# Mutations in a minibinder directed at a DUF2384 domain-containing protein

The target was a DUF2384 domain-containing protein from the FCB group of bacteria, possibly a single domain of the full protein.

Target sequence: MTKSLEPSETTQVEERAFLQWTPRGMKRGTADEINQDAELRPGHGDPMRLGPRSPQEAVELLRQGLPVSVFDELRDALDVSARTLAETTNIAMRTLARRKGEGRLHKDESERVLRICALLDRATEVLNGLAAARQWLKSPKRALGGHIPLEYADTEPGAREVEALLTRLEYGVFS

Starting minibinder, 78 residues: SEEEKKKKIIEAYKKELKLFAREVLEEYKDFGIPEESLAFLIIRLFLNVYPNILKYISKEELEKDFKKAAKKIIREMQ

Computed backbone of the complex, before any changes:
């Protein structure tokens, strides 16, 4: 399989990483953690884990709405203001205040919050730590056309592009 | 001696790691990688290609030694 100092294997690694970016990244940040402890998420959960336990749980959580506390946990993990995270997740501050009284985010709001949770989990894994991840997400990237990843992730296509950068970092460049 | 052979093998891998690192840093120059993440990222990529170095040196020791070299490489590439 591997031979010491063979350059062609670097190219092969890059191709494999590109082909596996979505399932492997999500599995590492969500699936493995979900299998360990089902009560660590909404209503039971350890705030240290932000992503869903399984695809089925993700659907259920989104339909019920994420607990509003997940927004606060994400805000603290990113070390940003509530206003900044509200802008990134397209939730008006007045709406967020109303959701705190209700206890849960609505489905669309939950999808946008969970998207940012997944990106943070992914960046933390790829960059080896929360501090590096939050720094990376909050500063401009030339590879992202000068955009700041956290700000660019305010749309689903933008978030996918940020995830693609992280996958290329993890498995090698395929350009 | 056997210890001298082992040391020469490790040094050959470390020379290759430095060349590999320059290539990775050039390819990732626009990605804004935090300095504290560079050794971790480069070692992970390197070990996917050259896993046999682990027969001679631990991942932890290799990463520790490379953190020092990484700062020098970054400065030289500016």
């Amino acid at each position: 399989m591997t031979k010491s100092l063979e350059p062609s294997e670097t190219t092969q690694v890059e191709e494999r990483a590109f082909l596996q970016w979505t399932p492997r990244g999500m599995k590492r940040g969500t699936a493995d953690e979900i299998n360990q402890d089902a009560e660590l998420r909404p209503g039971h959960g350890d705030p240290m884990r932000l992503g869903p336990r399984s695809p089925q749980e993700a659907v259920e959580l989104l339909r019920q709405g994420l607990p509003v506390s997940v927004f606060d946990e994400l805000r603290d993990a990113l070390d940003v203001s509530a206003r900044t995270l509200a802008e990134t997740t397209n939730i008006a501050m007045r709406t967020l205040a109303r959701r705190k009284g209700e206890g849960r985010l609505h489905k669309d709001e939950s999808e946008r919050v969970l998207r940012i949770c997944a990106l943070l989990d992914r960046a933390t894994e790829v960059l080896n730590g929360l501090a590096a991840a939050r720094q990376w997400l909050k500063s401009p990237k030339r590879a992202l056309g000068g955009h700041i990843p956290l700000e660019y992730a305010d749309t689903e296509p933008g978030a996918r592009e940020v995830e693609a950068l992280l996958t290329r970092l993890e498995y090698g460049v395929f350009s | 001696s056997e210890e001298e052979k082992k040391k020469k093998i490790i040094e050959a891998y470390k020379k290759e790691l430095k060349l590999f690192a320059r290539e990775v840093l050039e390819e990732y120059k626009d990605f804004g990688i935090p300095e504290e993440s560079l050794a971790f990222l480069i070692i992970r990529l390197f070990l996917n290609v050259y896993p046999n170095i682990l027969k001679y040196i631990s991942k932890e020791e290799l990463e520790k030694d490379f953190k020092k070299a990484a700062k020098k490489i970054i400065r030289e590439m500016q």

The starting site comprised the target's helical residues around V126, W136 and L169, the loop containing R142 and A143, and both chain ends. All structures and effects on binding came from computational prediction, not laboratory measurement. Each round mutated the running best, initially the starting design, and was compared with it.

## Round 1: P34L and Y50M

Binder loop residue P34 had rested against target A132, Q135 and W136, and Y50, in another loop, against target L5. With P34L and Y50M, predicted binding fell sharply. No reliable complex emerged. Proline may have held its loop in shape, although the two mutations were not separated.

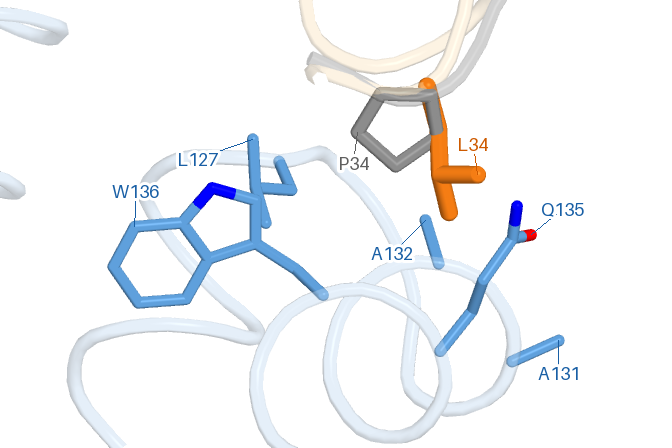
P34L on the earlier pose near target A132, Q135 and W136, with old side chains gray, new ones orange and target residues blue in all close-ups. Throughout, dashed lines are the polar contacts of just the one model drawn; some don't hold up in repeat predictions, and the text doesn't count them.

## Round 2: F20L and F31E

Binder F20, in helix 1, had no persistent contact. Loop residue F31 lay against target A143, L165, R168 and L169 and made a backbone hydrogen bond to W136. The F20L and F31E pair proved a heavy loser for predicted binding, and its placement was uncertain. Burying a carboxylate among largely nonpolar groups was a plausible cost.

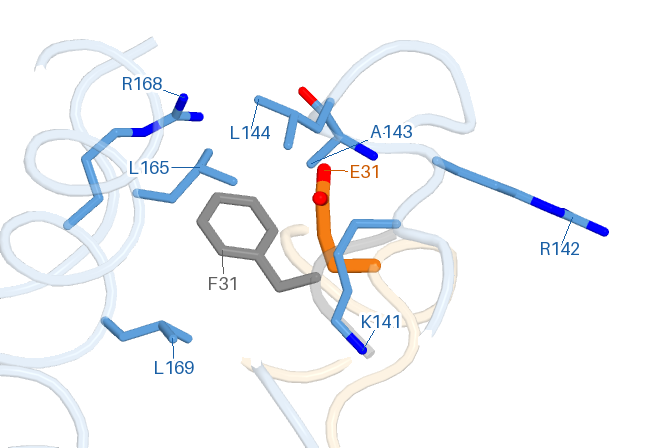
F31E on the earlier pose near target A143, L165, R168 and L169.

## Round 3: F40Y and Y50W

Binder F40, in helix 2, had touched target N128, and Y50 had touched L5. The computed binding call for F40Y with Y50W was a loss. Y40 still met N128, but W50 found no lasting partner. In the shifted pose, binder E27 gained target F174, binder Y13 and E16 left L5, and binder Y28 lost its hydrogen bond to G172. Neither mutation could be blamed individually.

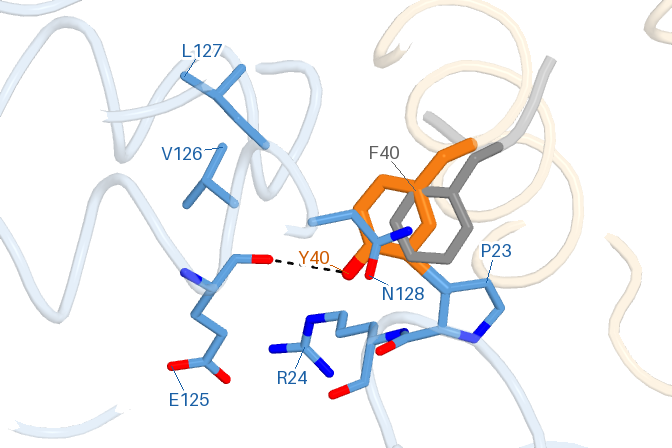
F40Y near target L127 and N128, with the old binder laid onto the new pose.

## Round 4: L41K and L45N

In binder helix 2, L41 had contacted target V126, and L45 had contacted Y171. The takeaway for L41K and L45N was that modelled binding deteriorated greatly. The binder could not be placed with confidence, probably because charged and polar groups had replaced a hydrophobic helix face.

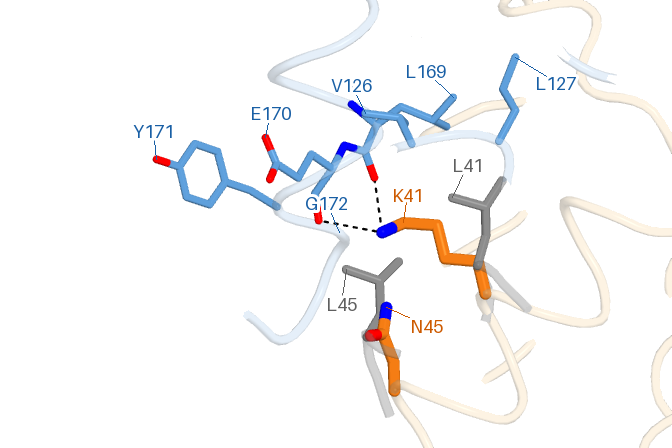
L41K and L45N near target V126, L169 and Y171.

## Round 5: Y28L, F31E and N52A

Binder Y28, in helix 1, had lain against target R168, L169, G172 and V173, hydrogen bonding to the backbone of all but L169. F31 occupied the neighboring pocket, and N52, in helix 3, hydrogen bonded to target S4. For Y28L, F31E and N52A, the direction of predicted binding was steeply downward. No dependable pose remained. Removing both aromatic rings may have left too little nonpolar contact around L169.

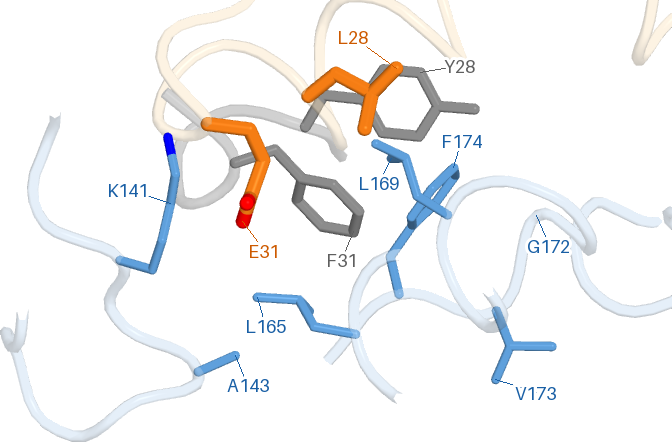
Y28L and F31E near target A143, L165, L169 and V173.

## Round 6: F20D, Y28K and P34V

Binder F20 had no regular partner, Y28 lay across target R168 and L169, and P34 met W136. Under F20D, Y28K and P34V, expected binding dropped far below the running best. The interface was unresolved. Lysine beside R168 could have been repelled, while the other mutations could have disturbed the binder's own shape.

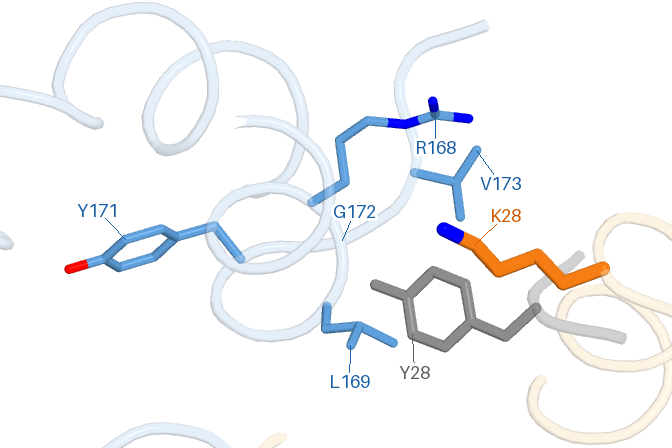
Y28K on the earlier pose near target R168, L169 and V173.

## Round 7: E16L, D30K and F31L

Binder E16, in helix 1, had touched target L5. Loop residue D30 formed backbone hydrogen bonds with target R142 and A143, just ahead of F31 in its pocket. Together, E16L, D30K and F31L were a major loser for modelled binding, yielding no trustworthy arrangement. Lysine would have brought like charge toward R142, and leucine may have underfilled the pocket.

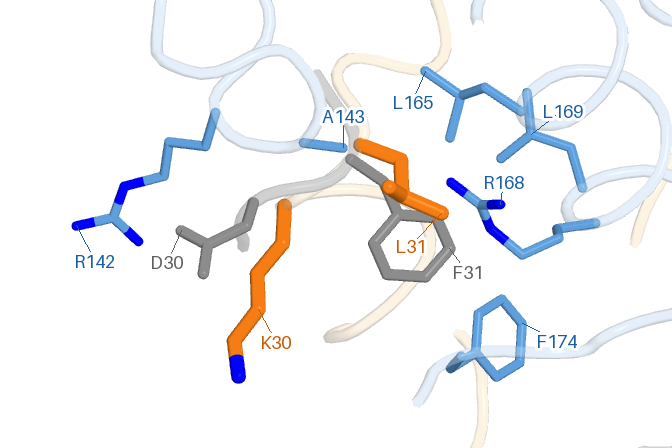
D30K and F31L near target R142, A143, L165 and L169.

## Round 8: F31E and S37D

Binder F31 had sat against target L165 and L169, while S37, in helix 2, hydrogen bonded to the backbone of L127. The predicted binding call for F31E with S37D was a large loss. Docking was again uncertain. Besides the charge in the pocket, aspartate would ordinarily be unable to donate a hydrogen bond as serine can.

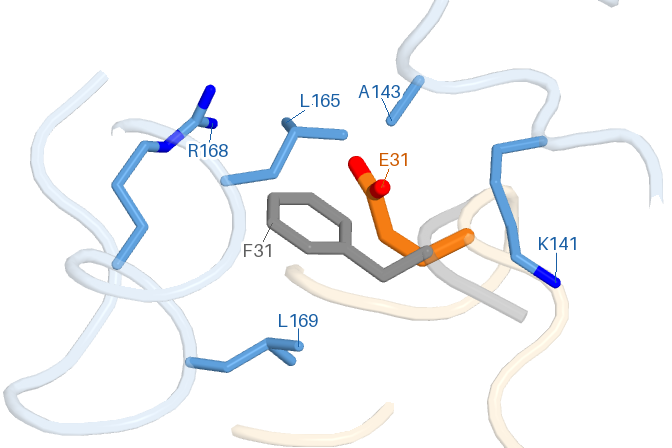
F31E on the earlier pose near target A143, L165, R168 and L169.

## Round 9: F20Y and V49A

Binder F20 had lacked a stable contact, and V49, in helix 2, only grazed target T2 and K3. The takeaway for F20Y and V49A was that computed binding worsened. The pose moved: Y20 reached target F174, A49 met K3, and binder G32 gained a backbone hydrogen bond to K141. These added contacts did not explain the decline.

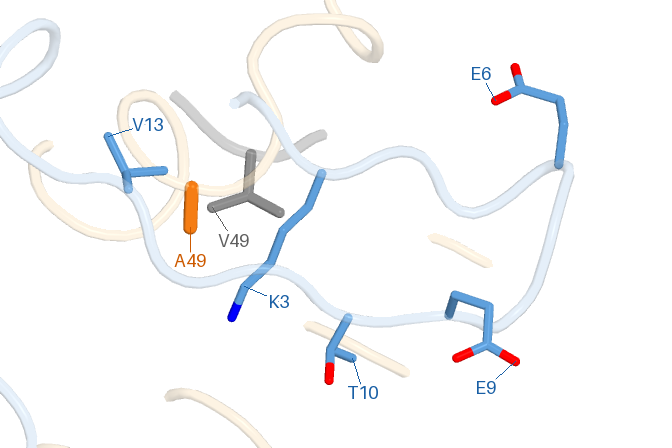
V49A near target K3, E6 and E9.

## Round 10: E27L, F40K and P51F

Binder E27, in helix 1, had contacted target V173, F40 had contacted N128, and P51, in helix 3, had contacted T2. With E27L, F40K and P51F, the trend in expected binding was strongly downward. No credible pose was obtained. Losing the ring at position 40 or the proline near the start of helix 3 might have contributed.

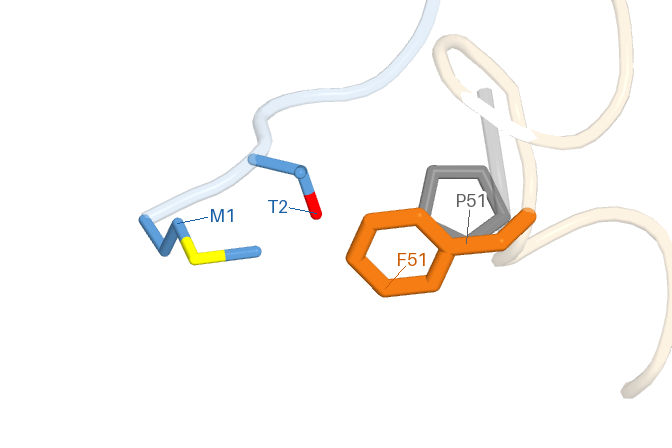
P51F on the earlier pose near target M1 and T2.

## Round 11: K8R, Y28F and Y50W

Binder K8, in helix 1, had no sustained contact, Y28 both packed and hydrogen bonded around target R168, and Y50 touched L5. With K8R, Y28F and Y50W, predicted binding went up, and this variant became the running best.

F28 stayed against R168 and L169 without the hydrogen bonds, suggesting that the ring mattered more than the hydroxyl. R8 and W50 had no steady partners. As the pose shifted, binder E23 and V24 gained target W21 and binder E27 gained target P23, while binder Y13 and E16 left L5 and P51 left T2. Y50W had also accompanied the decline in round 3, and no single mutation could be credited.

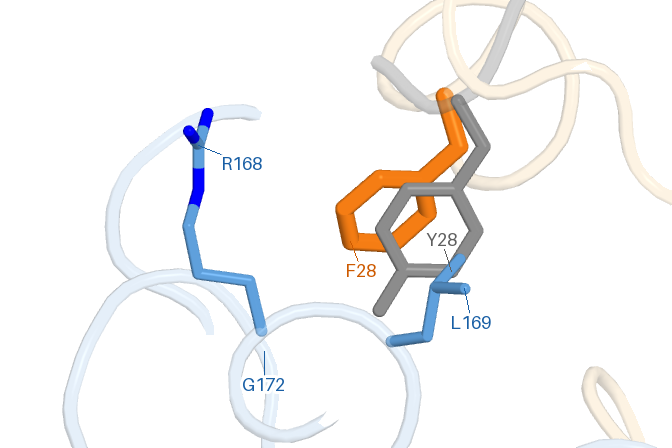
Y28F near target R168, L169 and G172, with the old binder laid onto the new pose.

## Round 12: K5T, L45R and E63L

Binder K5 (helix 1) and E63 (helix 4) had made no consistent contacts, whereas L45 now touched target M26 and Y171. The K5T, L45R and E63L combination was a substantial loser for computed binding. R45 hydrogen bonded to the backbone of target R168 and L169, L63 met E15, and T5 remained unengaged. Binder F40 and I43 moved onto target F18, while F20, E23 and V24 lost W21. As in round 4, a polar residue at position 45 may have been a poor substitute for hydrophobic packing.

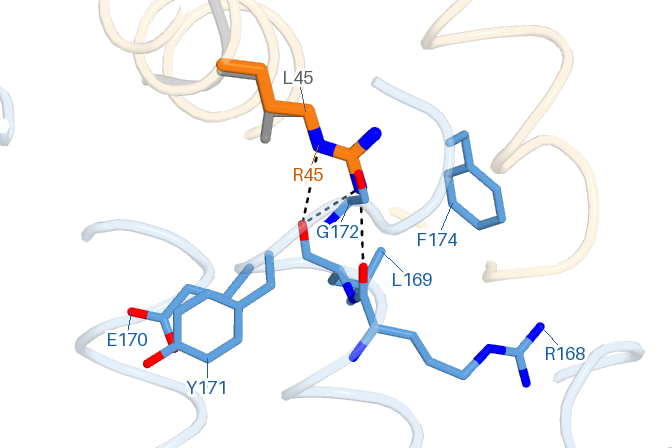
L45R near target R168, L169 and Y171, with the old binder laid onto the new pose.

## Round 13: E23L and L41F

Binder E23, in helix 1, had rested on target W21, and L41 now lay on L169. The modelled binding call for E23L with L41F was a severe loss. Both new residues kept those partners, but the pose changed. Binder R44 gained a hydrogen bond to the E170 backbone and L45 reached G172, while packing of binder F28, F40 and R44 on target R168, L127 and V126, respectively, disappeared. The bulkier F41 may have pushed its neighbors out of place.

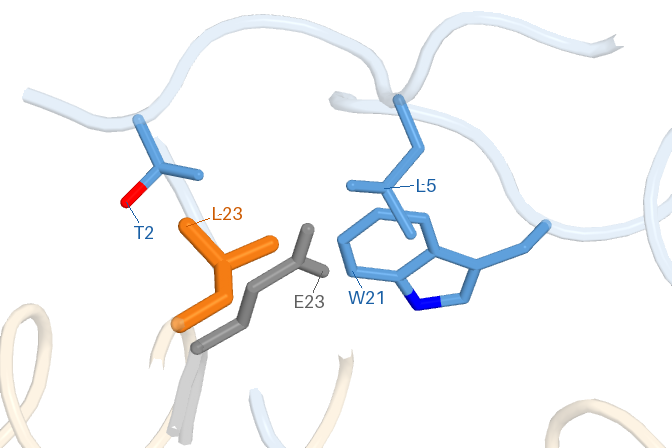
E23L near target T2, L5 and W21.

## Round 14: D30S and P51S

In the running best, binder D30 supplemented its backbone hydrogen bonds with a salt bridge to target R142, and P51 touched target I34. The takeaway for D30S and P51S was that predicted binding weakened. S30 preserved the backbone bonds but not the salt bridge, S51 had no lasting contact, and binder L45 reached G172 in an altered pose. Either the missing charge or the missing proline could have been responsible.

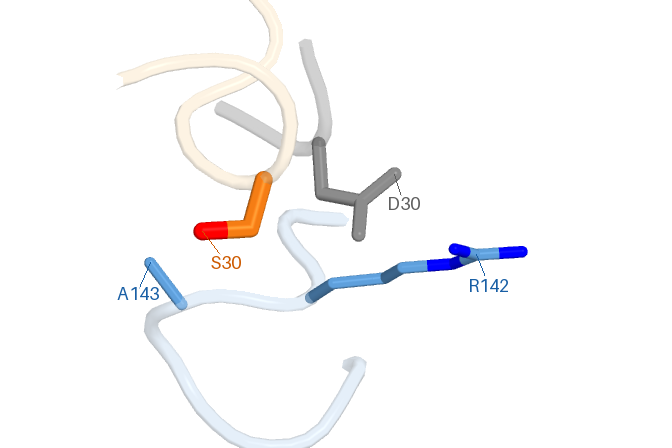
D30S near target R142 and A143.

## Round 15: L41I and I57V

Binder L41 had lain against target L169, and loop residue I57 had no persistent contact. For L41I and I57V, the direction of expected binding was upward, and both were carried into the running best. I41 only brushed target V126, L127 and L169, V57 remained unengaged, and binder E27 lost target P23 as the pose adjusted. The contacts did not explain the gain, although a compact nonpolar residue may have fitted position 41 better than the lysine or phenylalanine tried earlier.

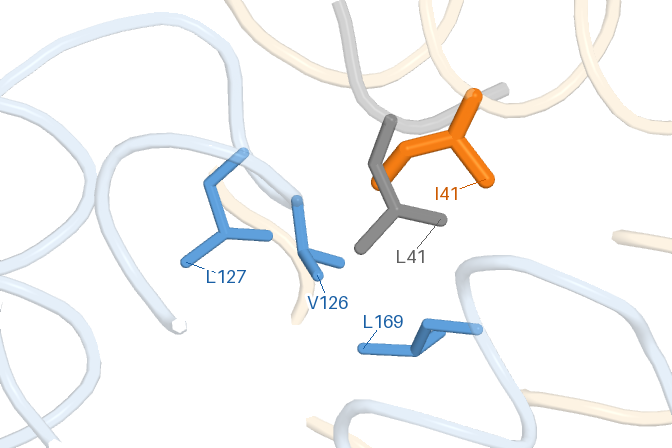
L41I near target V126, L127 and L169.

## Round 16: F20L, F31S and E36V

Binder F20 now packed against target W21, F31 still filled its pocket, and E36, in helix 2, touched A132. With F20L, F31S and E36V, computed binding went down markedly, and no convincing complex formed. Serine probably left the pocket largely empty, though the accompanying mutations may also have mattered.

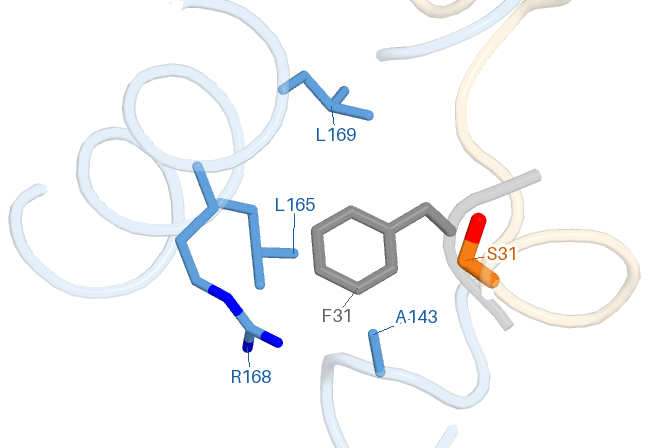
F31S on the earlier pose near target A143, L165, R168 and L169.

## What the predictions favor

The best design overall came from round 15 and carried K8R, Y28F, L41I, Y50W and I57V. It was predicted to bind far better than the start, with a confidently modelled interface.

Final sequence: SEEEKKKRIIEAYKKELKLFAREVLEEFKDFGIPEESLAFIIIRLFLNVWPNILKYVSKEELEKDFKKAAKKIIREMQ

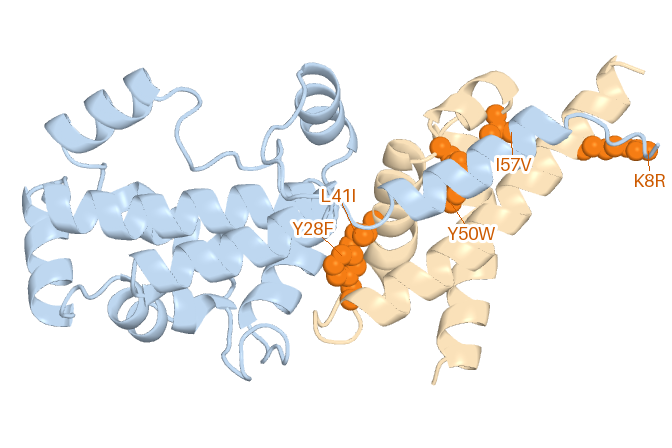
The final complex, with the target pale blue, the binder pale orange and side chains differing from the start as orange spheres.

The predictions favored aromatic rings at binder positions 28 and 31, both against target R168 and L169, with F31 also reaching A143 and L165. Every variant replacing F31 fared far worse, although none changed it alone. The surrounding loop retained D30, backbone-bonded to target R142 and A143, I33 against L169, and P34 against A132, Q135 and W136.

Along binder helix 2, the favored design kept S37 and R44 for hydrogen bonds to the backbone of target L127 and V126, respectively. It also kept F40 against N128, a compact hydrophobic residue at 41, and L45 against Y171. Binder F20 and W50 finished against target W21 and A17, whereas contact with L5 appeared dispensable.

With the caveat that mutations were always combined, the predictions argued against charged or polar residues at binder positions 31, 41 and 45, positive charge at 28 or 30, extra bulk at 41, and replacement of P34.